A tryptophan sits at the start of a run of strand residues in the target, a bacterial DapH/DapD/GlmU-related protein, and the starting design, a 78-residue minibinder, lay against it.

Target sequence: KEVFIKRPFWAHVHISVMSSVSIGDNVLMASHIYIADNSHGFYGGGAQSSPDIPPIKRDYKIAPISIGNNVWIGEGVVIMPGVIIGDGSVIGANSTVTKSIPPNSIAVGQPAKVIKLFDRESQQWIMN

Starting design: MSKKKLVILSLEPMEDDDEKVLTVTAVFAVVDEDDDDDDEEGSVEITVHSPNGKVDLKEALELILKVMRNFLNSVQQQ

Computed backbone of the complex, before any changes:
């Protein structure tokens, strides 16, 4: 039998959603992207999950995710609950986005940090 | 500039009424509309998983279509 050659995947996108994930226009996603508006347990802020409780039994942290317009999300990016990615921003490959990213910003790393901002006067991406 | 279209290769909704879990996986290909031999350039796989069922099939499909539309628009604008 002739072997059927599968298409190369331009993108694998996995979205885990318990509340909402919204995605704007002209968002380019590369492969191996994970977006989740939920996770097991609370490990900061007020009441927190005990390490003595199995993770599956801990309360869910649920917080909506919003991705704006004209955003480029690189390969292997993880976006965590409650993150808002502003319009025009770039998330570098293999970044873990744990906090919201302002518009017109380039963020990279694990956890992602903003390294460039777009300057409207000069029309250049300027180191942050 | 050649026109591109999306072809749905598979759409697999999986529901578990007892656990109220929904998973929808869609795979689609981007192809040239004018290509007589159906050469496929690549594909996109999108999975939407709702562990608590608060996102229903309609909402999951709308999210999948939004991602698909973004890919089509990006390829068509080249």
């Amino acid at each position: 039998k002739e072997v059927f050659i599968k298409r190369p995947f331009w993108a694998h996108v996995h979205i885990s959603v318990m509340s909402s994930v919204s995605i704007g226009d002209n968002v380019l996603m590369a492969s191996h992207i994970y977006i989740a508006d939920n996770s097991h347990g609370f490990y900061g802020g007020g009441a927190q999950s005990s390490p003595d409780i199995p993770p599956i039994k801990r309360d869910y942290k649920i917080a909506p995710i919003s991705i704006g317009n004209n955003v480029w999300i690189g390969e292997g990016v993880v976006i965590m609950p409650g993150v808002i990615i502003g319009d025009g921003s770039v998330i570098g490959a293999n970044s873990t986005v744990t906090k919201s990213i302002p518009p017109n910003s380039i963020a990279v790393g694990q956890p992602a940090k903003v390294i460039k901002l777009f300057d409207r006067e000069s029309q250049q991406w300027i180191m942050n | 500039m050649s026109k591109k279209k999306l072809v749905i290769l598979s759409l697999e909704p999986m529901e578990d009424d007892d656990e109220k879990v929904l998973t929808v996986t869609a795979v689609f290909a981007v192809v040239d509309e004018d290509d007589d031999d159906d050469d496929e350039e690549g594909s996109v796989e999108i999975t939407v998983h709702s562990p608590n069922g608060k996102v229903d099939l309609k909402e999951a499909l709308e999210l999948i279509l939004k991602v698909m539309r973004n890919f089509l628009n990006s390829v068509q604008q080249q």

The binder's third strand paired with the target backbone from around that tryptophan, W10, to V17, while its helix covered target I23 through M29. All structures and binding effects here were computed, not measured. Substitutions always refer to the binder, and their contact partners to the target.

## Mutant 1

In V31L/D38Q/N52Q, only loop residue N52 had held a steady contact, lying against target M18 and hydrogen-bonding to its backbone. The mutant scored level with the starting design. Q52 gave up that bond but reached Y60, perhaps an even trade.

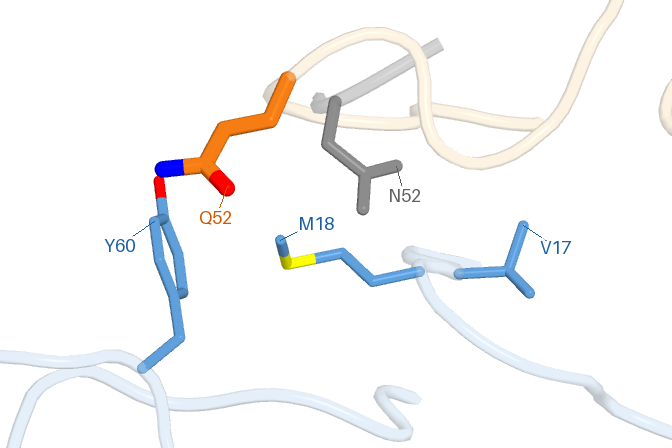
N52Q near target V17, M18 and Y60, with the old side chain gray, the new one orange and the target blue. In every panel, a dashed line is a polar contact in that particular model; the description keeps to bonds found in a majority of the models.

## Mutant 2

V44L/V55Q/K66T replaced valines touching target A11 and V17, and a helix lysine that lay along I23 and G24 and formed a salt bridge with D25. The modelled interface deteriorated. L44 and Q55 kept the old partners, but short, neutral T66 retained only I23, making the lost charge pair a plausible cause.

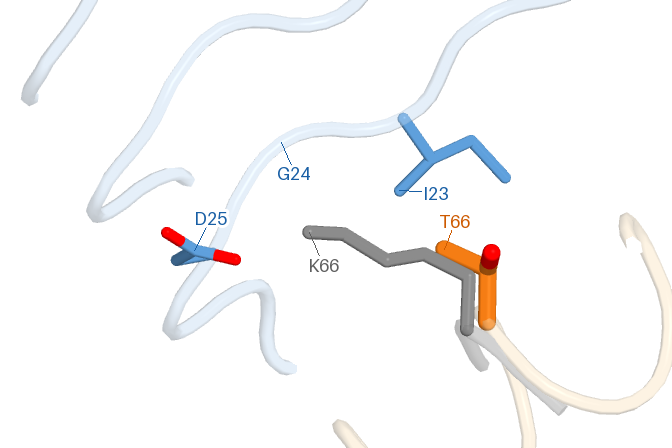
K66T beside target I23, G24 and D25.

## Mutant 3

E15D/E40M/E41S changed the non-contacting E15 and two third-strand glutamates, E40 salt-bridged to target R7 and E41 against W10. It scored below the starting design. The binder shifted, S41 paired with the A11 backbone, and M40 found no steady partner to make up for the salt bridge.

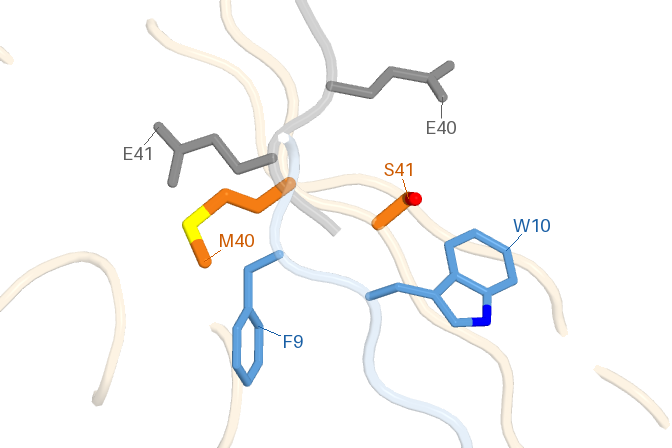
E41S and E40M near target F9 and W10, with the old binder overlaid on the new pose.

## Mutant 4

E40G/E41K/P51R altered the same glutamates and a loop proline resting on target M18. The modelled interface held steady. The binder shifted again, with K41 pairing with F9 and A11, and R51 bonding to the S19 backbone. The R7 salt bridge therefore seemed replaceable.

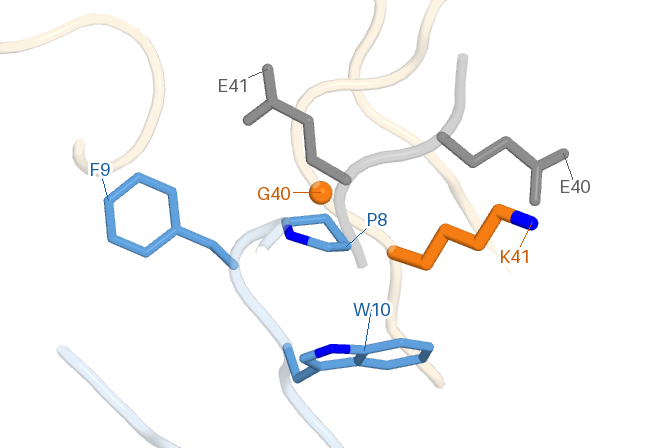
E40G and E41K near target P8, F9 and W10, with the old binder overlaid on the new pose.

## Mutant 5

E40M/I46V/V55P replaced the partner of target R7, a strand isoleucine grazing V13 and the loop valine on V17. The modelled interface improved, and this became the working design. M40 settled on W10, V46 met I15 and P55 lost contact. The strand slid so that binder S43 paired with A11 and V13 instead of P8 and W10. Mutant 3 had both E40M and a similar slide, so the gain probably depended on the combination.

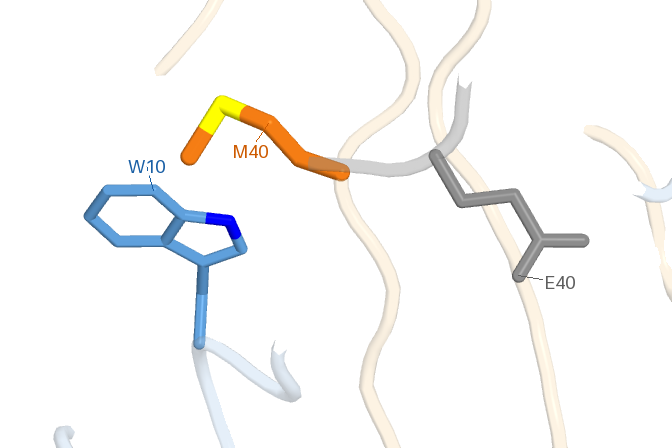
E40M beside target W10, with the old binder overlaid on the new pose.

## Mutant 6

M40V/L63D/Q77M acted on M40 at target W10, helix residue L63 at V21, and Q77, which skimmed N26. The result scored below the working design. V40 moved to F9, while D63 only brushed I15, V17 and V21. A carboxylate likely suited that nonpolar patch poorly.

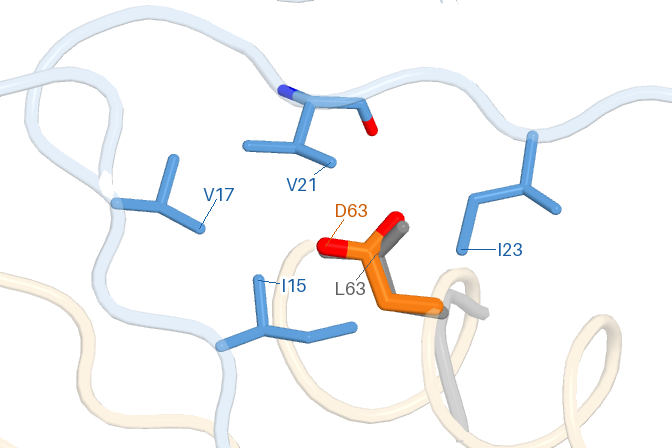
L63D among target I15, V17, V21 and I23.

## Mutant 7

D38S/L63I/N70Q changed an uninvolved loop aspartate, the leucine on target V21, and N70, which touched D25 and V27 and bonded to the G24 and N26 backbone. The modelled interface deteriorated. Q70 reached L28 and M29 instead, and I63 made only glancing contacts, so leucine's shape may have mattered as well as its hydrophobicity.

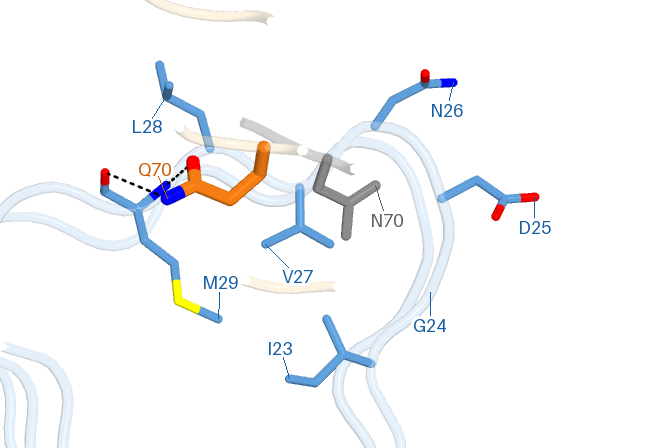
N70Q along target I23 through M29.

## Mutant 8

Before S43M/F71W/Q77T, S43 paired with target A11 and V13, F71 rested on W10 and A11, and Q77 grazed N26. The mutant scored below the working design. W71 added L28, but M43 reverted to pairing with P8 and W10, and binder E45 lost H14. Methionine may have fitted the newer strand alignment badly.

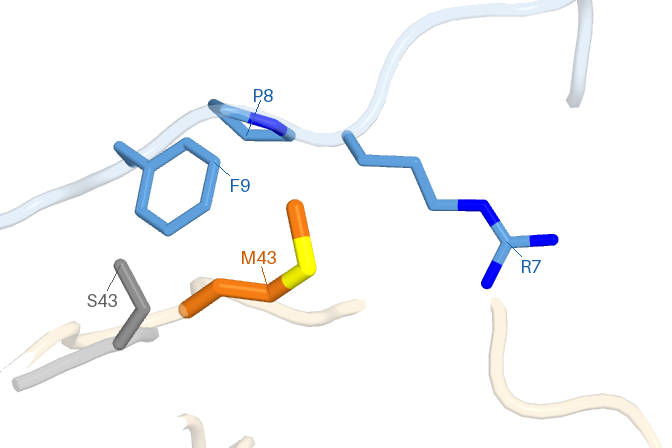
S43M near target R7, P8 and F9, with the old binder overlaid on the new pose.

## Mutant 9

E41S/H49I/L63K replaced E41, in contact with target R7, F9 and W10; H49, with S16, V17 and M18; and L63, with V21. The modelled interface deteriorated sharply. In a shifted pose, S41 scarcely met the target, I49 kept V17 and M18, and K63 bonded to the M18 backbone. Losing the anchor at 41 and bringing a charge to the nonpolar patch were both plausible costs.

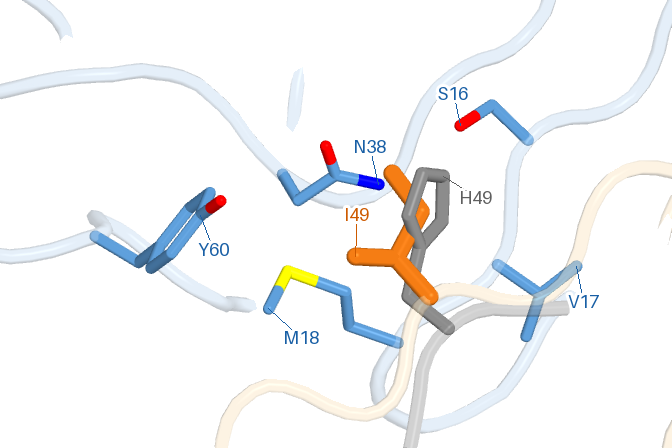
H49I near target S16, V17, M18, N38 and Y60.

## Mutant 10

In L9F/D39E/V67Q, the binder's L9 had touched target F4, D39 had touched R7, and V67 had skimmed I15 and I23. This scored below the working design. Neither new residue at 9 or 39 held a contact, and Q67 grazed V13 and M29, nonpolar neighbours that probably offered its amide little.

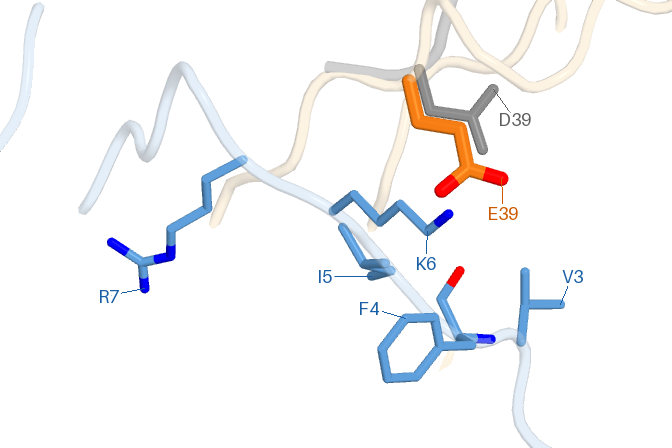
D39E near target V3 through R7.

## Mutant 11

M14D/D39F/T47I changed the binder's non-contacting M14, D39 at target R7, and T47, which hydrogen-bonded to H14 and paired with I15 and V17. The modelled interface was essentially unchanged. I47 kept the pairing and lay against H14, suggesting that another beta-branched side chain could serve without the hydroxyl.

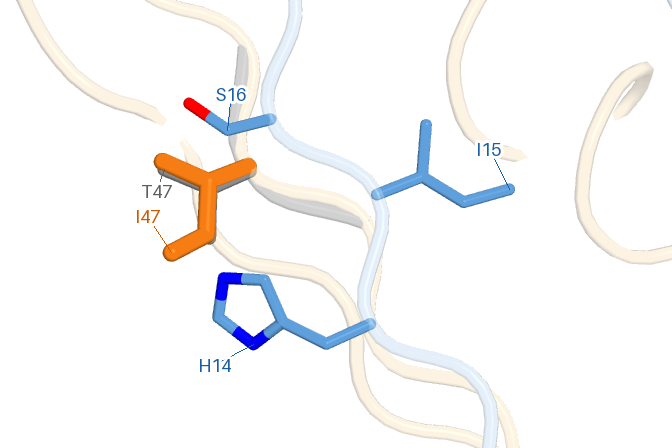
T47I beside target H14, I15 and S16.

## Mutant 12

E41N/V48I/S74N involved E41 at target R7, F9 and W10, and light contacts from V48 to V17 and from S74 to V27 and L28. It scored on a par with the working design. N41 kept F9 and W10, I48 pressed closer to V17, and N74 bonded to the V27 backbone, but these additions brought no predicted benefit.

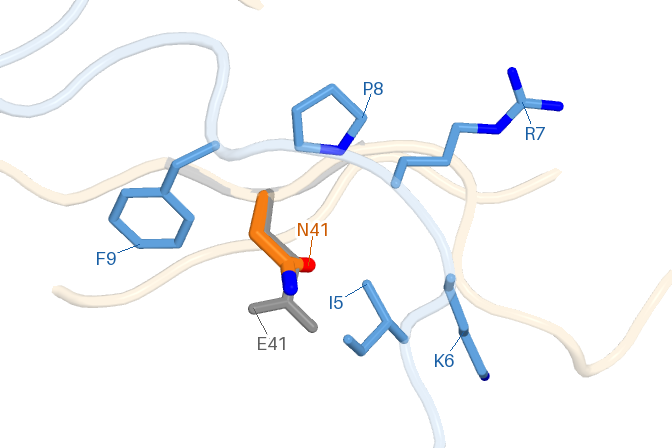
E41N near target I5 through F9.

## Mutant 13

V44K/E59F/F71L replaced V44, grazing target V13; E59, grazing V17, S19 and S20; and F71, on W10 and A11. The modelled interface deteriorated. K44 met A11 and F59 met V17 and S20, but L71 lost contact and the strand slipped toward its original alignment. The aromatic ring at 71 may have helped hold the pose.

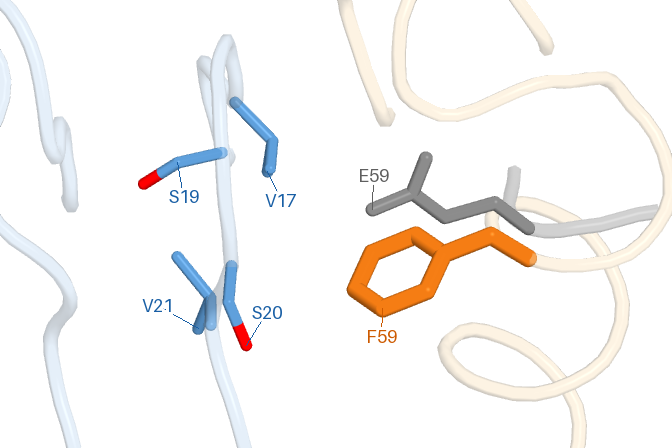
E59F near target V17, S19, S20 and V21.

## Mutant 14

E41F/S43Q/S74T changed the strand residues paired with target W10, A11 and V13, plus the serine near V27 and L28. It scored far below the working design. The binder shifted, F41 lost its backbone pairing and Q43 kept only A11. Larger side chains here probably disturbed the meeting of the strands.

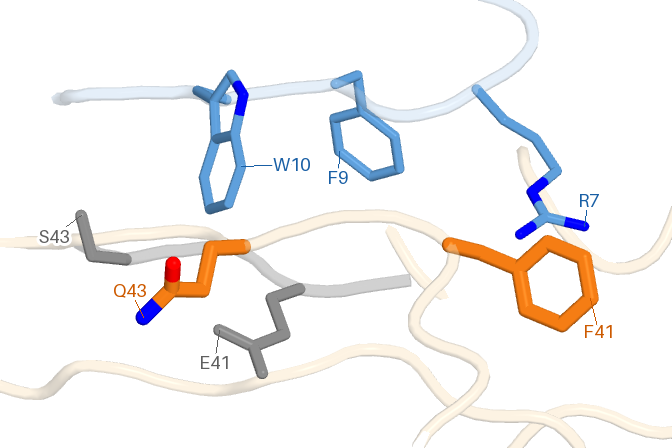
S43Q and E41F near target R7, F9 and W10, with the old binder overlaid on the new pose.

## Mutant 15

M40I/T47N/K66F replaced M40 on target W10, T47 along H14, I15 and V17, and K66, the partner of D25. A large deterioration of the modelled interface followed. I40 lost contact, N47 slipped back to V13 and I15, and F66 only skimmed I23. Both the missing salt bridge and asparagine's weak preference for strands could have contributed.

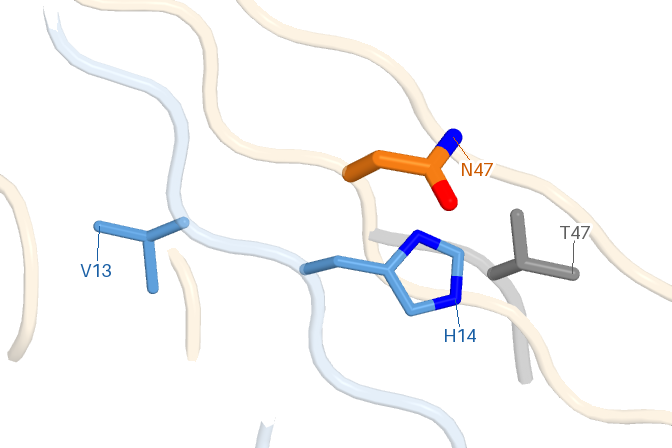
T47N beside target V13 and H14, with the old binder overlaid on the new pose.

## Mutant 16

S43D/H49I/N70I changed S43, paired with target A11 and V13; H49, along S16 to M18; and N70, against G24 to V27. The mutant scored above the working design and replaced it. In an adjusted pose, D43 kept its pairing and added hydrogen bonds to W10 and H12, while I70 covered V27, L28 and M29. I49 held V17 and M18, as in mutant 9. A short hydrogen-bond acceptor by the target's rings and a nonpolar side chain on its nonpolar loop both made chemical sense, though neither was tested alone.

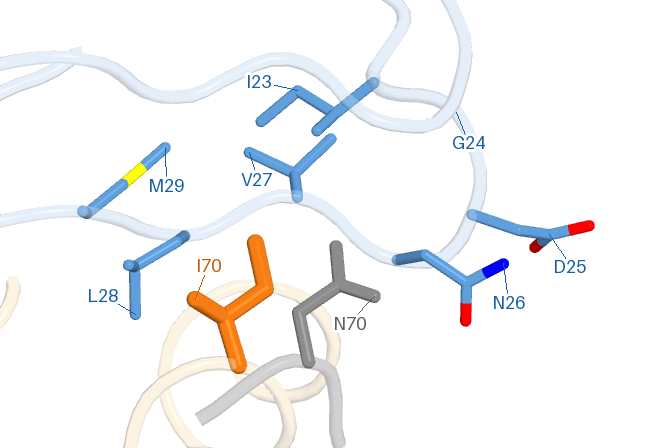
N70I along target I23 through M29.

## Mutant 17

K66F/I70V/F71I lay wholly in the helix, where K66 held target I23 to D25, I70 covered V27 to M29, and F71 touched A11, V13, M29 and A30. The modelled interface deteriorated markedly. F66 kept only I23, V70 only M29, and I71 just brushed A11 and V13. The helix had apparently lost both its charge anchor and much of its nonpolar fit.

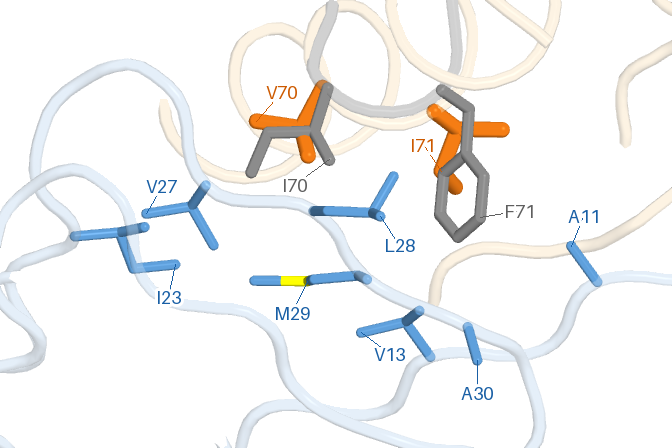
F71I and I70V near target A11, V13 and V27 through A30.

## Mutant 18

V44A/E59M/I70F altered V44 and E59, lightly touching target V13 and the V17 to S20 stretch, and I70 on V27 to M29. It scored far below the working design. M59 met V17 and F70 touched I23, V27 and M29, but binder K66 lost its bonds to G24 and D25. The bulky ring may have crowded the lysine out.

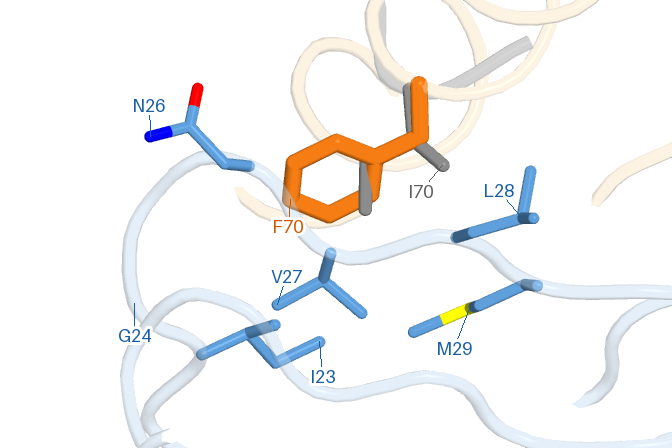
I70F near target I23, G24 and N26 through M29.

## What the target favors

The best design was mutant 16, carrying E40M/I46V/V55P and S43D/H49I/N70I.

Final design: MSKKKLVILSLEPMEDDDEKVLTVTAVFAVVDEDDDDDDMEGDVEVTVISPNGKPDLKEALELILKVMRIFLNSVQQQ

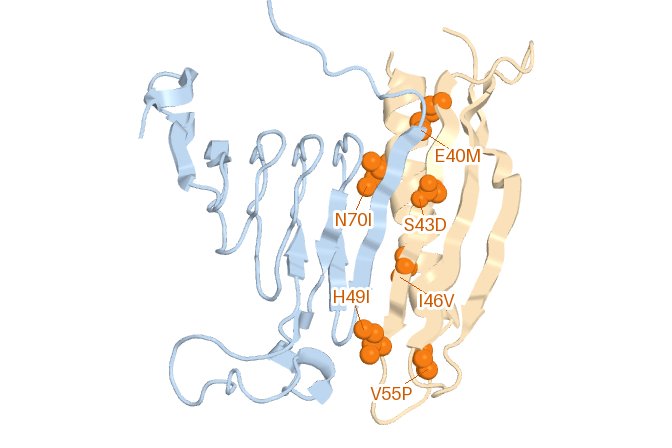
The final complex, with the target pale blue, the binder pale orange and side chains differing from the start as orange spheres.

Substitutions always came in groups, so preferences at single positions remain inferences. The predictions favored a strand whose positions 41, 43, 45, 47 and 49 paired with the target backbone from F9 to V17. Aspartate suited 43, beside target W10 and H12, whereas methionine and glutamine accompanied losses. Glutamate, lysine or asparagine was tolerated at 41, and threonine or isoleucine at 47, while I49 and P51 covered target M18.

On the helix, the predictions favored lysine at 66 for target D25, isoleucine at 70 for V27 to M29, and phenylalanine at 71 for A11, V13, M29 and A30, supported by L63 and V67. They argued against removing the charge at 66, putting charged or polar groups at 63 or 67, shrinking or enlarging I70, and replacing F71.